Design review of a nanobody against NblA

Target, the phycobilisome degradation protein NblA from Cyanobacteriota: MILIRDLVQKVLQAGYLSLEAEEQLRNLLQTKYDSEDLNAFMNLQQAAMSGFVKQQSREIRVKSQ

Starting nanobody (VHH): QVQLVETGGGLVQPGGSLRLSCTASGFTIRDNYMRWVRQAPGKGLEWLSGIFPLLDATTYADSVKGRFTISRDNAKNTLYLQMNSLQPDDTAVYFCAAMVAPRDSPPGGPKLTDYWGQGTQVTVSS

Computed backbone of the complex, before any changes:
């Protein structure tokens, strides 16, 4: 089982959040995670929102929710 | 200026339901981590639920899972907490809170400011 912190580290290093990684993160957030994993996820969220990490899902998204 | 205003609290009988609302101004709830926290009389803060803009992910404390539902209406800039099957030990002041990042935050770590509403009282009693 990969931890959220480990997956976030790989995504931050790559600068790219794939659809596969998004699904893994979505699933991991439904399990029990600690404050270190929460902090890691918040760092990824900030990086994606600021554009430092590119999101595959945003590249193909055609309408807003 | 950032502001969070909770409404919808009140007195309800055991087994009842309430929906809390939290209207935000000065920032967009779509882009920020939002959460509900409560404080029962004489007790510390208890995190209840959160909603993340990334992935639109929702999370819940075990104490409220299955009974409470967090949601938001981005068009109204409003966060909600639907509370069902309320019991006396749910009596508390309920707070809406946001972790808001400054624009143009650099990579390598968030500079987040934590904002809280004034709270709304929920009392569950017969």
């Amino acid at each position: 089982m990969i931890l959220i912190r480990d997956l976030v580290q790989k995504v931050l290093q790559a600068g790219y959040l794939s659809l596969e990684a998004e699904e893994q993160l979505r699933n991991l957030l439904q399990t029990k995670y600690d404050s270190e994993d929460l902090n890691a996820f918040m760092n990824l969220q900030q990086a994606a929102m600021s554009g430092f990490v590119k999101q595959q899902s945003r590249e193909i998204r055609v309408k807003s929710q | 200026q950032v502001q969070l205003v909770e409404t919808g609290g009140g007195l309800v009988q055991p087994g009842g339901s309430l929906r809390l609302s939290c209207t935000a101004s000065g920032f967009t709830i779509r882009d920020n981590y939002m959460r509900w926290v409560r404080q029962a009389p004489g007790k510390g803060l208890e995190w209840l639920s959160g909603i993340f803009p990334l992935l639109d992910a929702t999370t819940y404390a075990d104490s409220v899972k299955g009974r409470f539902t967090i949601s938001r209406d981005n068009a109204k800039n409003t966060l909600y907490l639907q509370m069902n099957s309320l019991q006396p030990d749910d009596t508390a002041v309920y707070f809406c809170a946001a972790m808001v990042a400054p624009r143009d935050s650099p990579p390598g770590g968030p500079k987040l400011t934590d904002y809280w509403g004034q709270g709304t009282q929920v009392t569950v009693s017969s």

The site was a largely helical surface where the target's hydrophobic L25, L38, F41, M42 and L44 lay alongside the polar Q45 and Q46. Binder residues 52 to 55, in CDR2, gathered around target F41 and Q45, while CDR1 reached target M42 and M49, and CDR3 met target M42, Q46 and F52. Residues are numbered sequentially along each chain, without an antibody numbering scheme.

All structures and changes in binding described here were predicted, not measured. Each trial made one or more swaps in the best binder so far, called the reference.

Trial 1. L54→R/G109→A changed a CDR2 leucine that lay against target F41, L44 and Q45, with a backbone hydrogen bond to Q45, and a CDR3 glycine that grazed target N43. The pair was predicted to destabilize the complex and was dropped. The variant could not be placed reliably on the target. A charged arginine probably suited the hydrophobic F41 and L44 poorly, although the alanine may have contributed.

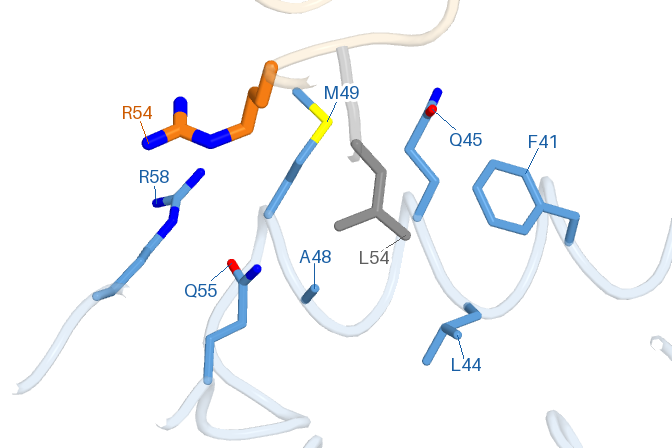
L54→R, with the variant overlaid on the reference pose, showing the old side chain in gray, the new one in orange and target residues, including F41, L44 and Q45, in blue. Only one of the repeated predictions is pictured each time, with dashes for its possible hydrogen bonds; a bond that most other predictions lack is treated as absent in the text.

Trial 2. P107→M replaced a CDR3 proline that rested on target F52. Predicted stability was essentially unchanged, so the starting design remained the reference. The methionine made no lasting contact with the target, which suggested that the proline's contact was worth little at this stage.

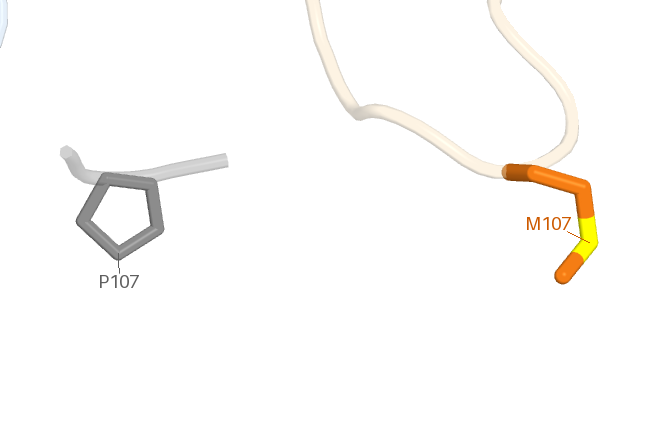
P107→M, with the old binder overlaid on the new pose and no target residue near enough to draw.

Trial 3. F52→I exchanged the binder's CDR2 phenylalanine, which sat against target L38, F41 and M42. This swap was predicted to destabilize the complex and was not kept. No dependable binding geometry emerged. Since isoleucine is also hydrophobic, the position seemed to need something more, perhaps the reach and flat face of the phenyl ring.

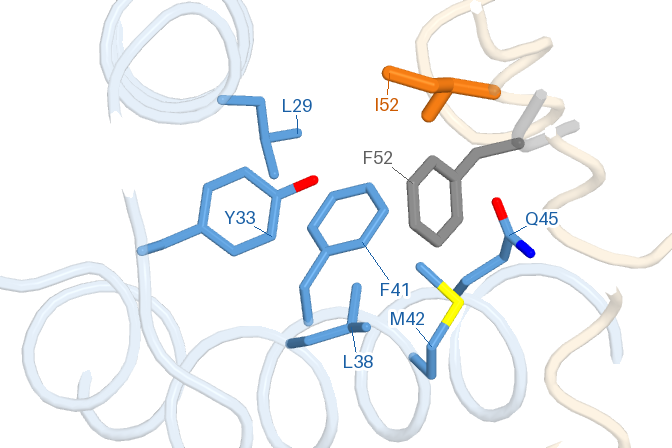
Binder F52→I among target L29, Y33, L38, F41, M42 and Q45.

Trial 4. A101→S/G108→L altered two CDR3 residues, an alanine touching target Q46 and a glycine with no regular partner. Together they were predicted to stabilize the complex, and the variant became the reference. S101 formed a hydrogen bond to target Q46, L108 settled against target L12 and F52, and binder P107 gained a hydrogen bond between its backbone and that of target A47. A small hydroxyl is a natural partner for a glutamine amide, but this trial could not divide the credit between the swaps.

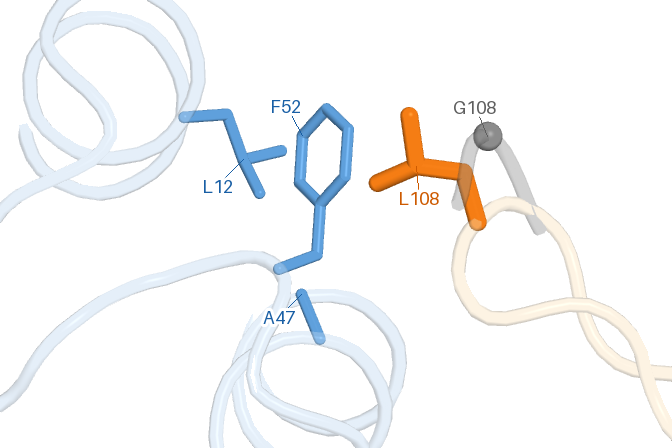
G108→L beside target L12, A47 and F52.

Trial 5. L54→V/L55→V shortened both CDR2 leucines. L54 had contacted target F41, L44 and Q45, and L55 had contacted target E22, L25, R26 and F41. The prediction was a strongly destabilized complex, and the reference stood. The variant had no trustworthy placement. Valine is shorter than leucine and branches next to the backbone, so one or both side chains probably fell short of the surface around F41.

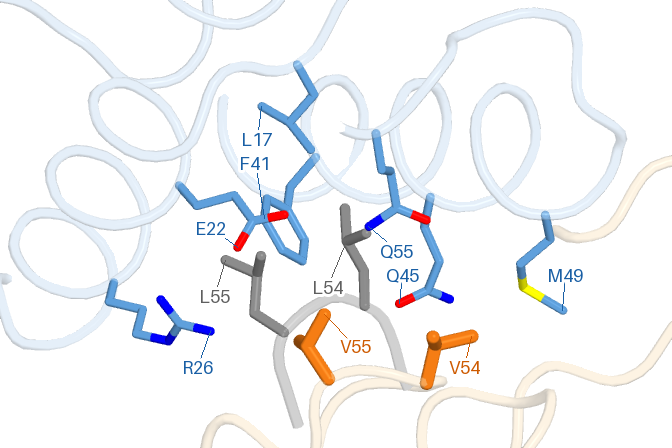
L54→V/L55→V overlaid on the reference pose, with target residues including E22, R26, F41 and Q45.

Trial 6. T58→A/G109→N replaced a CDR2 threonine whose backbone hydrogen-bonded to target Q30, and the glycine at the edge of target N43. The combination was predicted to stabilize the complex, and both swaps were carried forward. A58 kept the backbone bond, which needs no particular side chain, and N109 still only brushed N43. The contacts did not explain the gain or show which swap supplied it.

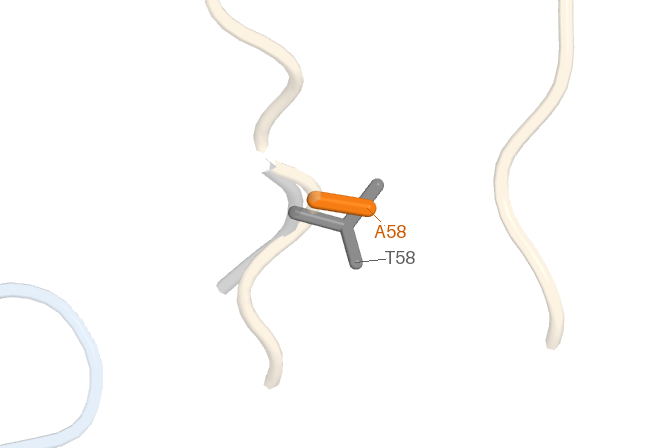
T58→A, with no target residue close enough to be shown.

Trial 7. S105→R/P107→I changed a CDR3 serine, by then only lightly touching target Q46, and the proline that met target F52 and bonded to the backbone of target A47. These swaps were predicted to destabilize the complex severely and were discarded. The new contacts could not be established. Arginine may have been too bulky beside Q46, or isoleucine may have disturbed the backbone bond. Methionine had been tolerated at 107, though before that bond appeared, so proline itself was not shown to be essential.

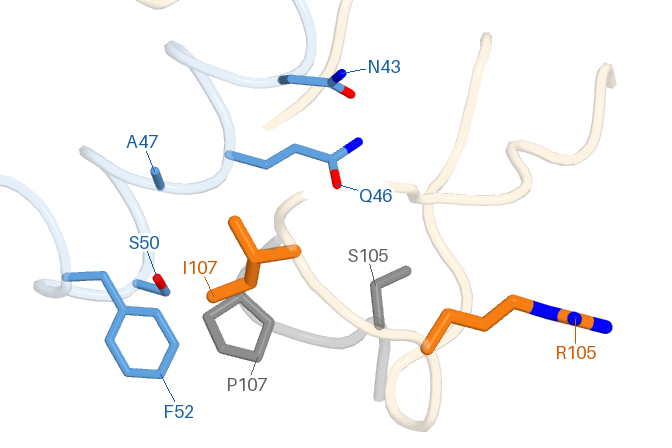
S105→R/P107→I near target N43, Q46, A47, S50 and F52.

Trial 8. P53→G/N109→Q removed a CDR2 proline lying against target Q45 and M49 and lengthened the asparagine that skimmed target N43. A large destabilization was predicted, leaving the reference in place. The binding geometry was uncertain. Glycine would both give up the proline's packing and loosen the backbone between binder F52 and L54, making it the likelier cause, although it was not tested alone.

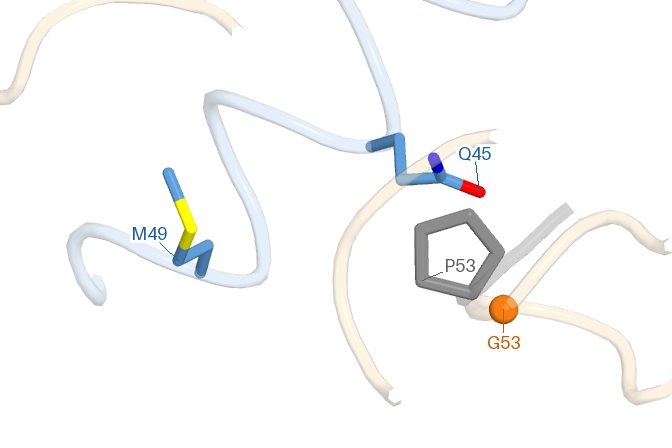
P53→G next to target Q45 and M49.

Trial 9. L54→V/L108→S changed the CDR2 leucine on target F41, L44 and Q45 and the CDR3 leucine on target L12 and F52. The pair was predicted to destabilize the complex greatly and was set aside. No reliable arrangement of the chains was found. Both variants carrying V54 had now fared badly, consistent with a need for leucine's reach there, though each included a second swap.

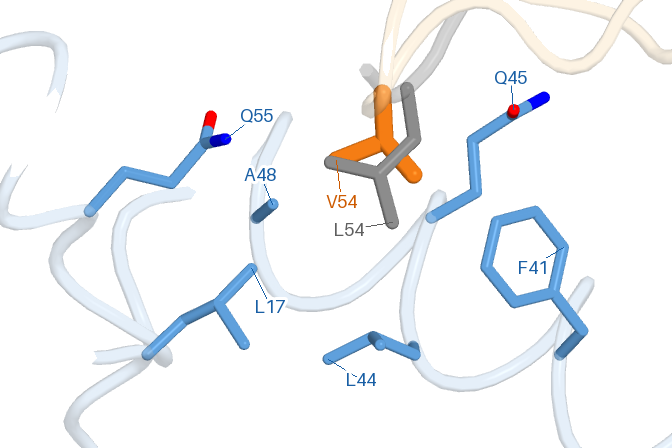
L54→V among target L17, F41, L44, Q45, A48 and Q55.

Trial 10. M99→F put an aromatic ring in place of a CDR3 methionine that made only glancing contact with target L38 and M42. It was predicted to destabilize the complex, so methionine stayed. F99 did press against M42, but binder P53 lost its contact with target M49. The rigid ring may have fitted less easily than the flexible methionine, gaining local packing at the expense of CDR2.

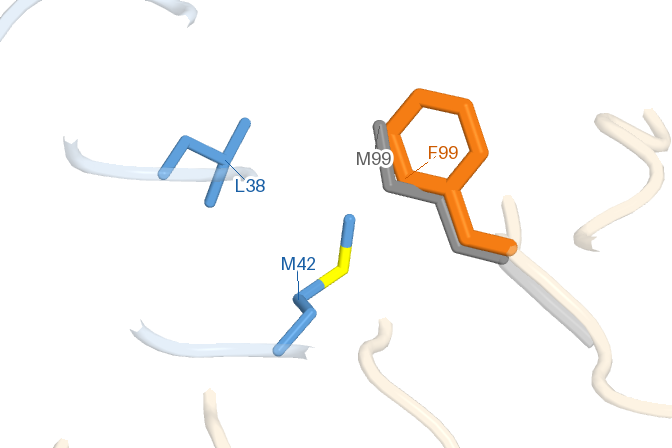
M99→F beside target L38 and M42.

Trial 11. N109→G/P110→V restored glycine at the position grazing target N43 and replaced a CDR3 proline that lay against target N43 and Q46. The complex was predicted to be strongly destabilized, and neither swap was retained. The variant's position on the target was unresolved. Earlier references had accommodated G109, which pointed toward the loss of the proline's packing and loop constraint, but undoing part of trial 6 could also have mattered.

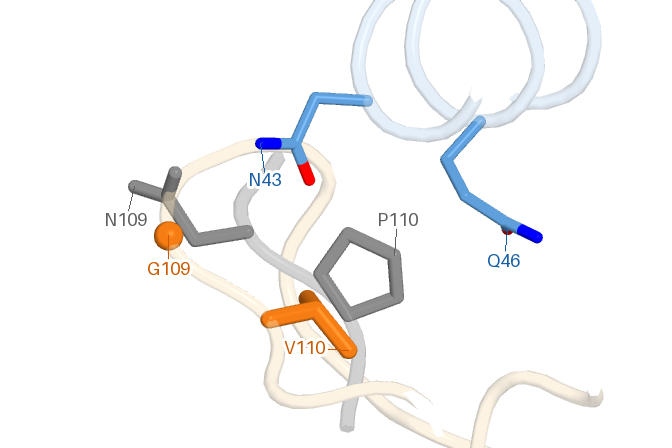
N109→G/P110→V with target N43 and Q46.

Trial 12. L55→D/L108→Y replaced one leucine contacting target E22, R26 and F41 and another contacting target L12 and F52. The swaps were predicted to destabilize the complex by a wide margin and were rejected. No credible placement was available for reading contacts. Aspartate might have paired with R26, but it would also have removed hydrophobic cover from F41 and brought a negative charge near E22. The tyrosine's share was unknown.

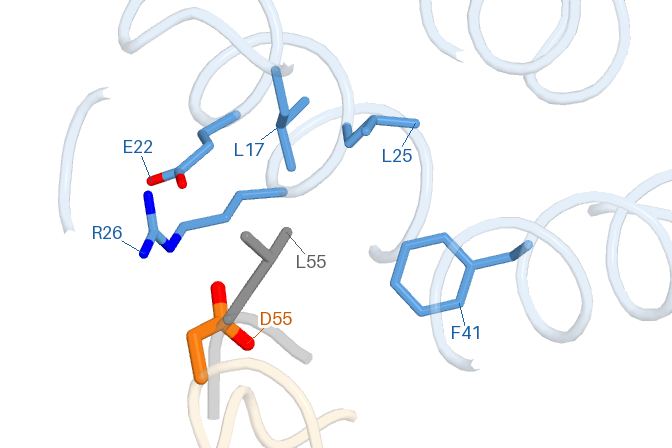
L55→D overlaid on the reference pose, with target L17, E22, L25, R26 and F41.

Trial 13. L108→G returned the CDR3 leucine on target L12 and F52 to the original glycine. This was predicted to stabilize the complex and gave a new reference. G108 had no persistent contact, and the binder shifted. Its framework W47 met target L38, its F52 reached target Q45, and its A57 met target F41. Meanwhile binder D31 left target M49, and binder F52 left target L29 and L38. Removing the leucine may have freed the nanobody to seat better around CDR2. In hindsight, A101→S looked the likelier source of the gain in trial 4, although the surrounding sequence had changed since then.

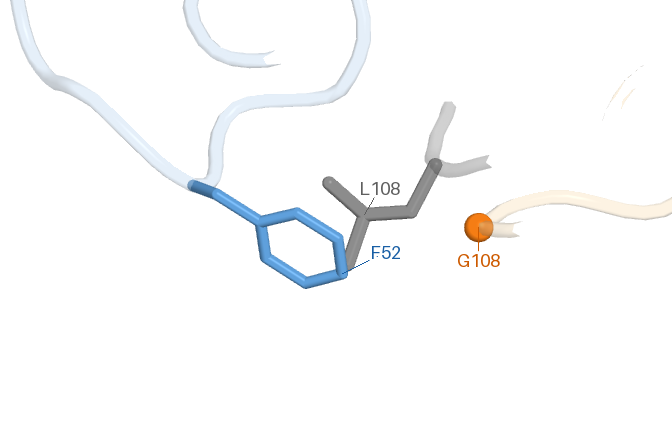
L108→G near target F52, with the old binder overlaid on the new pose.

Trial 14. A57→L enlarged the CDR2 alanine that now sat against target F41. The swap was predicted to destabilize the complex and was not adopted. L57 contacted target R26 and L29 instead, and the binder moved. Its F52 regained target L29 and L38 but lost Q45, and its L54 picked up target L17. Binder W47 and T59 came away from target L38 and Y33, respectively. The space beside F41 probably favored a small side chain.

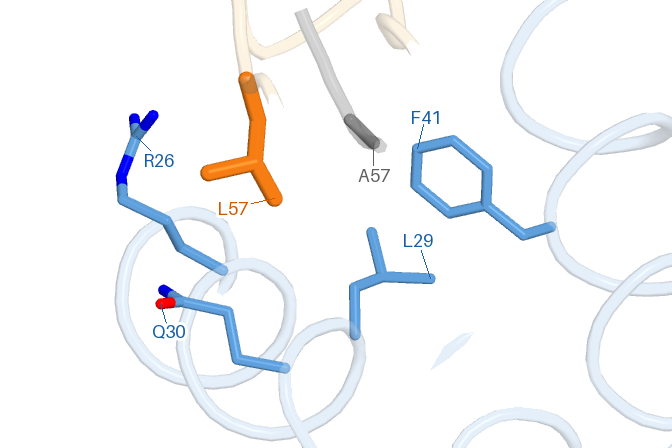
A57→L among target R26, L29, Q30 and F41.

Trial 15. F52→W/L55→R changed the binder phenylalanine on target F41, M42 and Q45 and the leucine on target E22, L25, R26 and F41. A severe destabilization of the complex was predicted, and the reference was kept. The variant could not be positioned with confidence. Tryptophan may have overfilled the center of the site, while arginine would have put a positive charge near R26 and the hydrophobic L25 and F41. Either could have accounted for the loss.

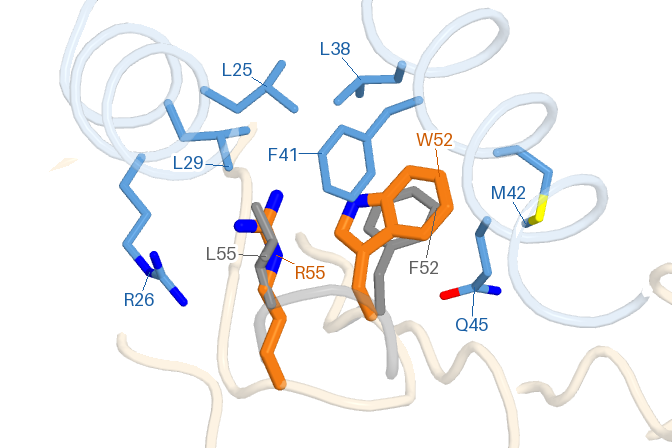
Binder F52→W/L55→R overlaid on the reference pose, with target residues including L25, R26, F41, M42 and Q45.

Trial 16. N32→L/A57→L replaced a CDR1 asparagine that had no consistent target contact, along with the alanine on target F41. Together they were predicted to destabilize the complex sharply, and both were dropped. L32 found no steady partner, L57 lay against target L29, and a shift drew binder W47 and T59 off target L38. The loss exceeded that from A57→L alone, suggesting an added cost from N32→L, perhaps through the shape of CDR1.

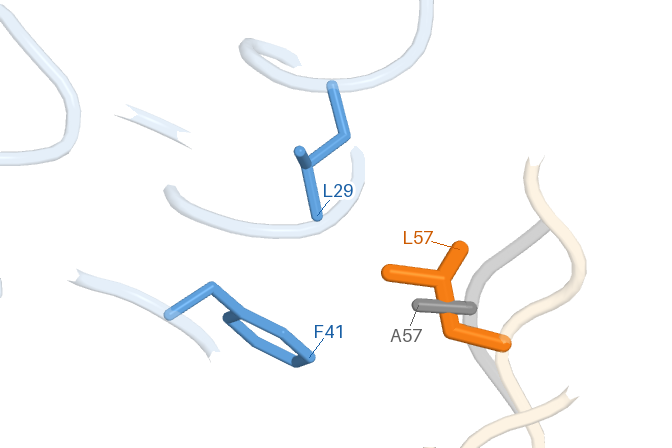
A57→L with target L29 and F41.

Trial 17. A58→T/R103→P restored threonine at a CDR2 position that lightly touched target Y33 and replaced a CDR3 arginine with no stable target contact. The pair was predicted to destabilize the complex heavily and was not carried forward. T58 made the backbone hydrogen bond to target Q30 again, and the binder shifted. Its D31, F52 and P107 recovered target M49, L38 and F52, respectively, while the contacts gained in trial 13 disappeared. Threonine may have favored the earlier seating, or proline may have bent CDR3 unfavorably.

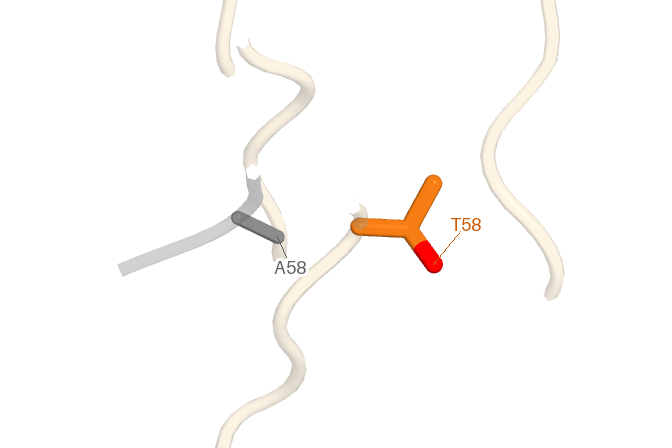
A58→T, with no target residue within drawing range.

The best design was the reference from trial 13, which carried T58→A/A101→S/G109→N. It was predicted to form a much more stable complex than the starting nanobody, with moderate confidence in the modelled interface.

Final nanobody: QVQLVETGGGLVQPGGSLRLSCTASGFTIRDNYMRWVRQAPGKGLEWLSGIFPLLDAATYADSVKGRFTISRDNAKNTLYLQMNSLQPDDTAVYFCAAMVSPRDSPPGNPKLTDYWGQGTQVTVSS

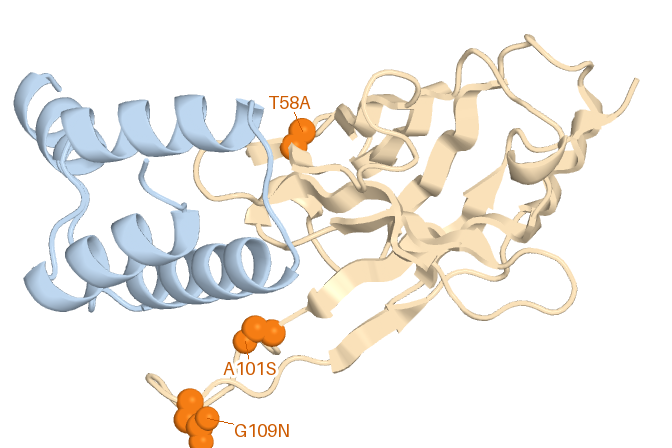
The whole final complex, with the target in pale blue, the binder in pale orange and the side chains that differ from the start as orange spheres.

The predictions favored a binder whose CDR2 fitted closely around target F41 and Q45. That meant phenylalanine at binder position 52, proline at 53, leucines at 54 and 55, and a small alanine at 57, with the backbone of L54 hydrogen-bonded to target Q45. Around this core, binder Y33 covered target M42, binder W47 and T59 covered target L38, and the backbone of binder Y60 bonded to target Y33, though none of these positions was varied. In CDR3 the preference was for flexible methionine at 99, a small polar serine at 101, glycine at 108 and probably proline at 110. Binder A58 and N109 were favored as a pair. The clearest things to avoid were isoleucine at 52 and extra bulk at 57, 99 or 108, while paired swaps also argued against charged or shortened side chains at 54 and 55, glycine at 53 and leucine at 32. Added hydrophobic contact was not enough to improve predicted binding when it disturbed the seating of CDR2.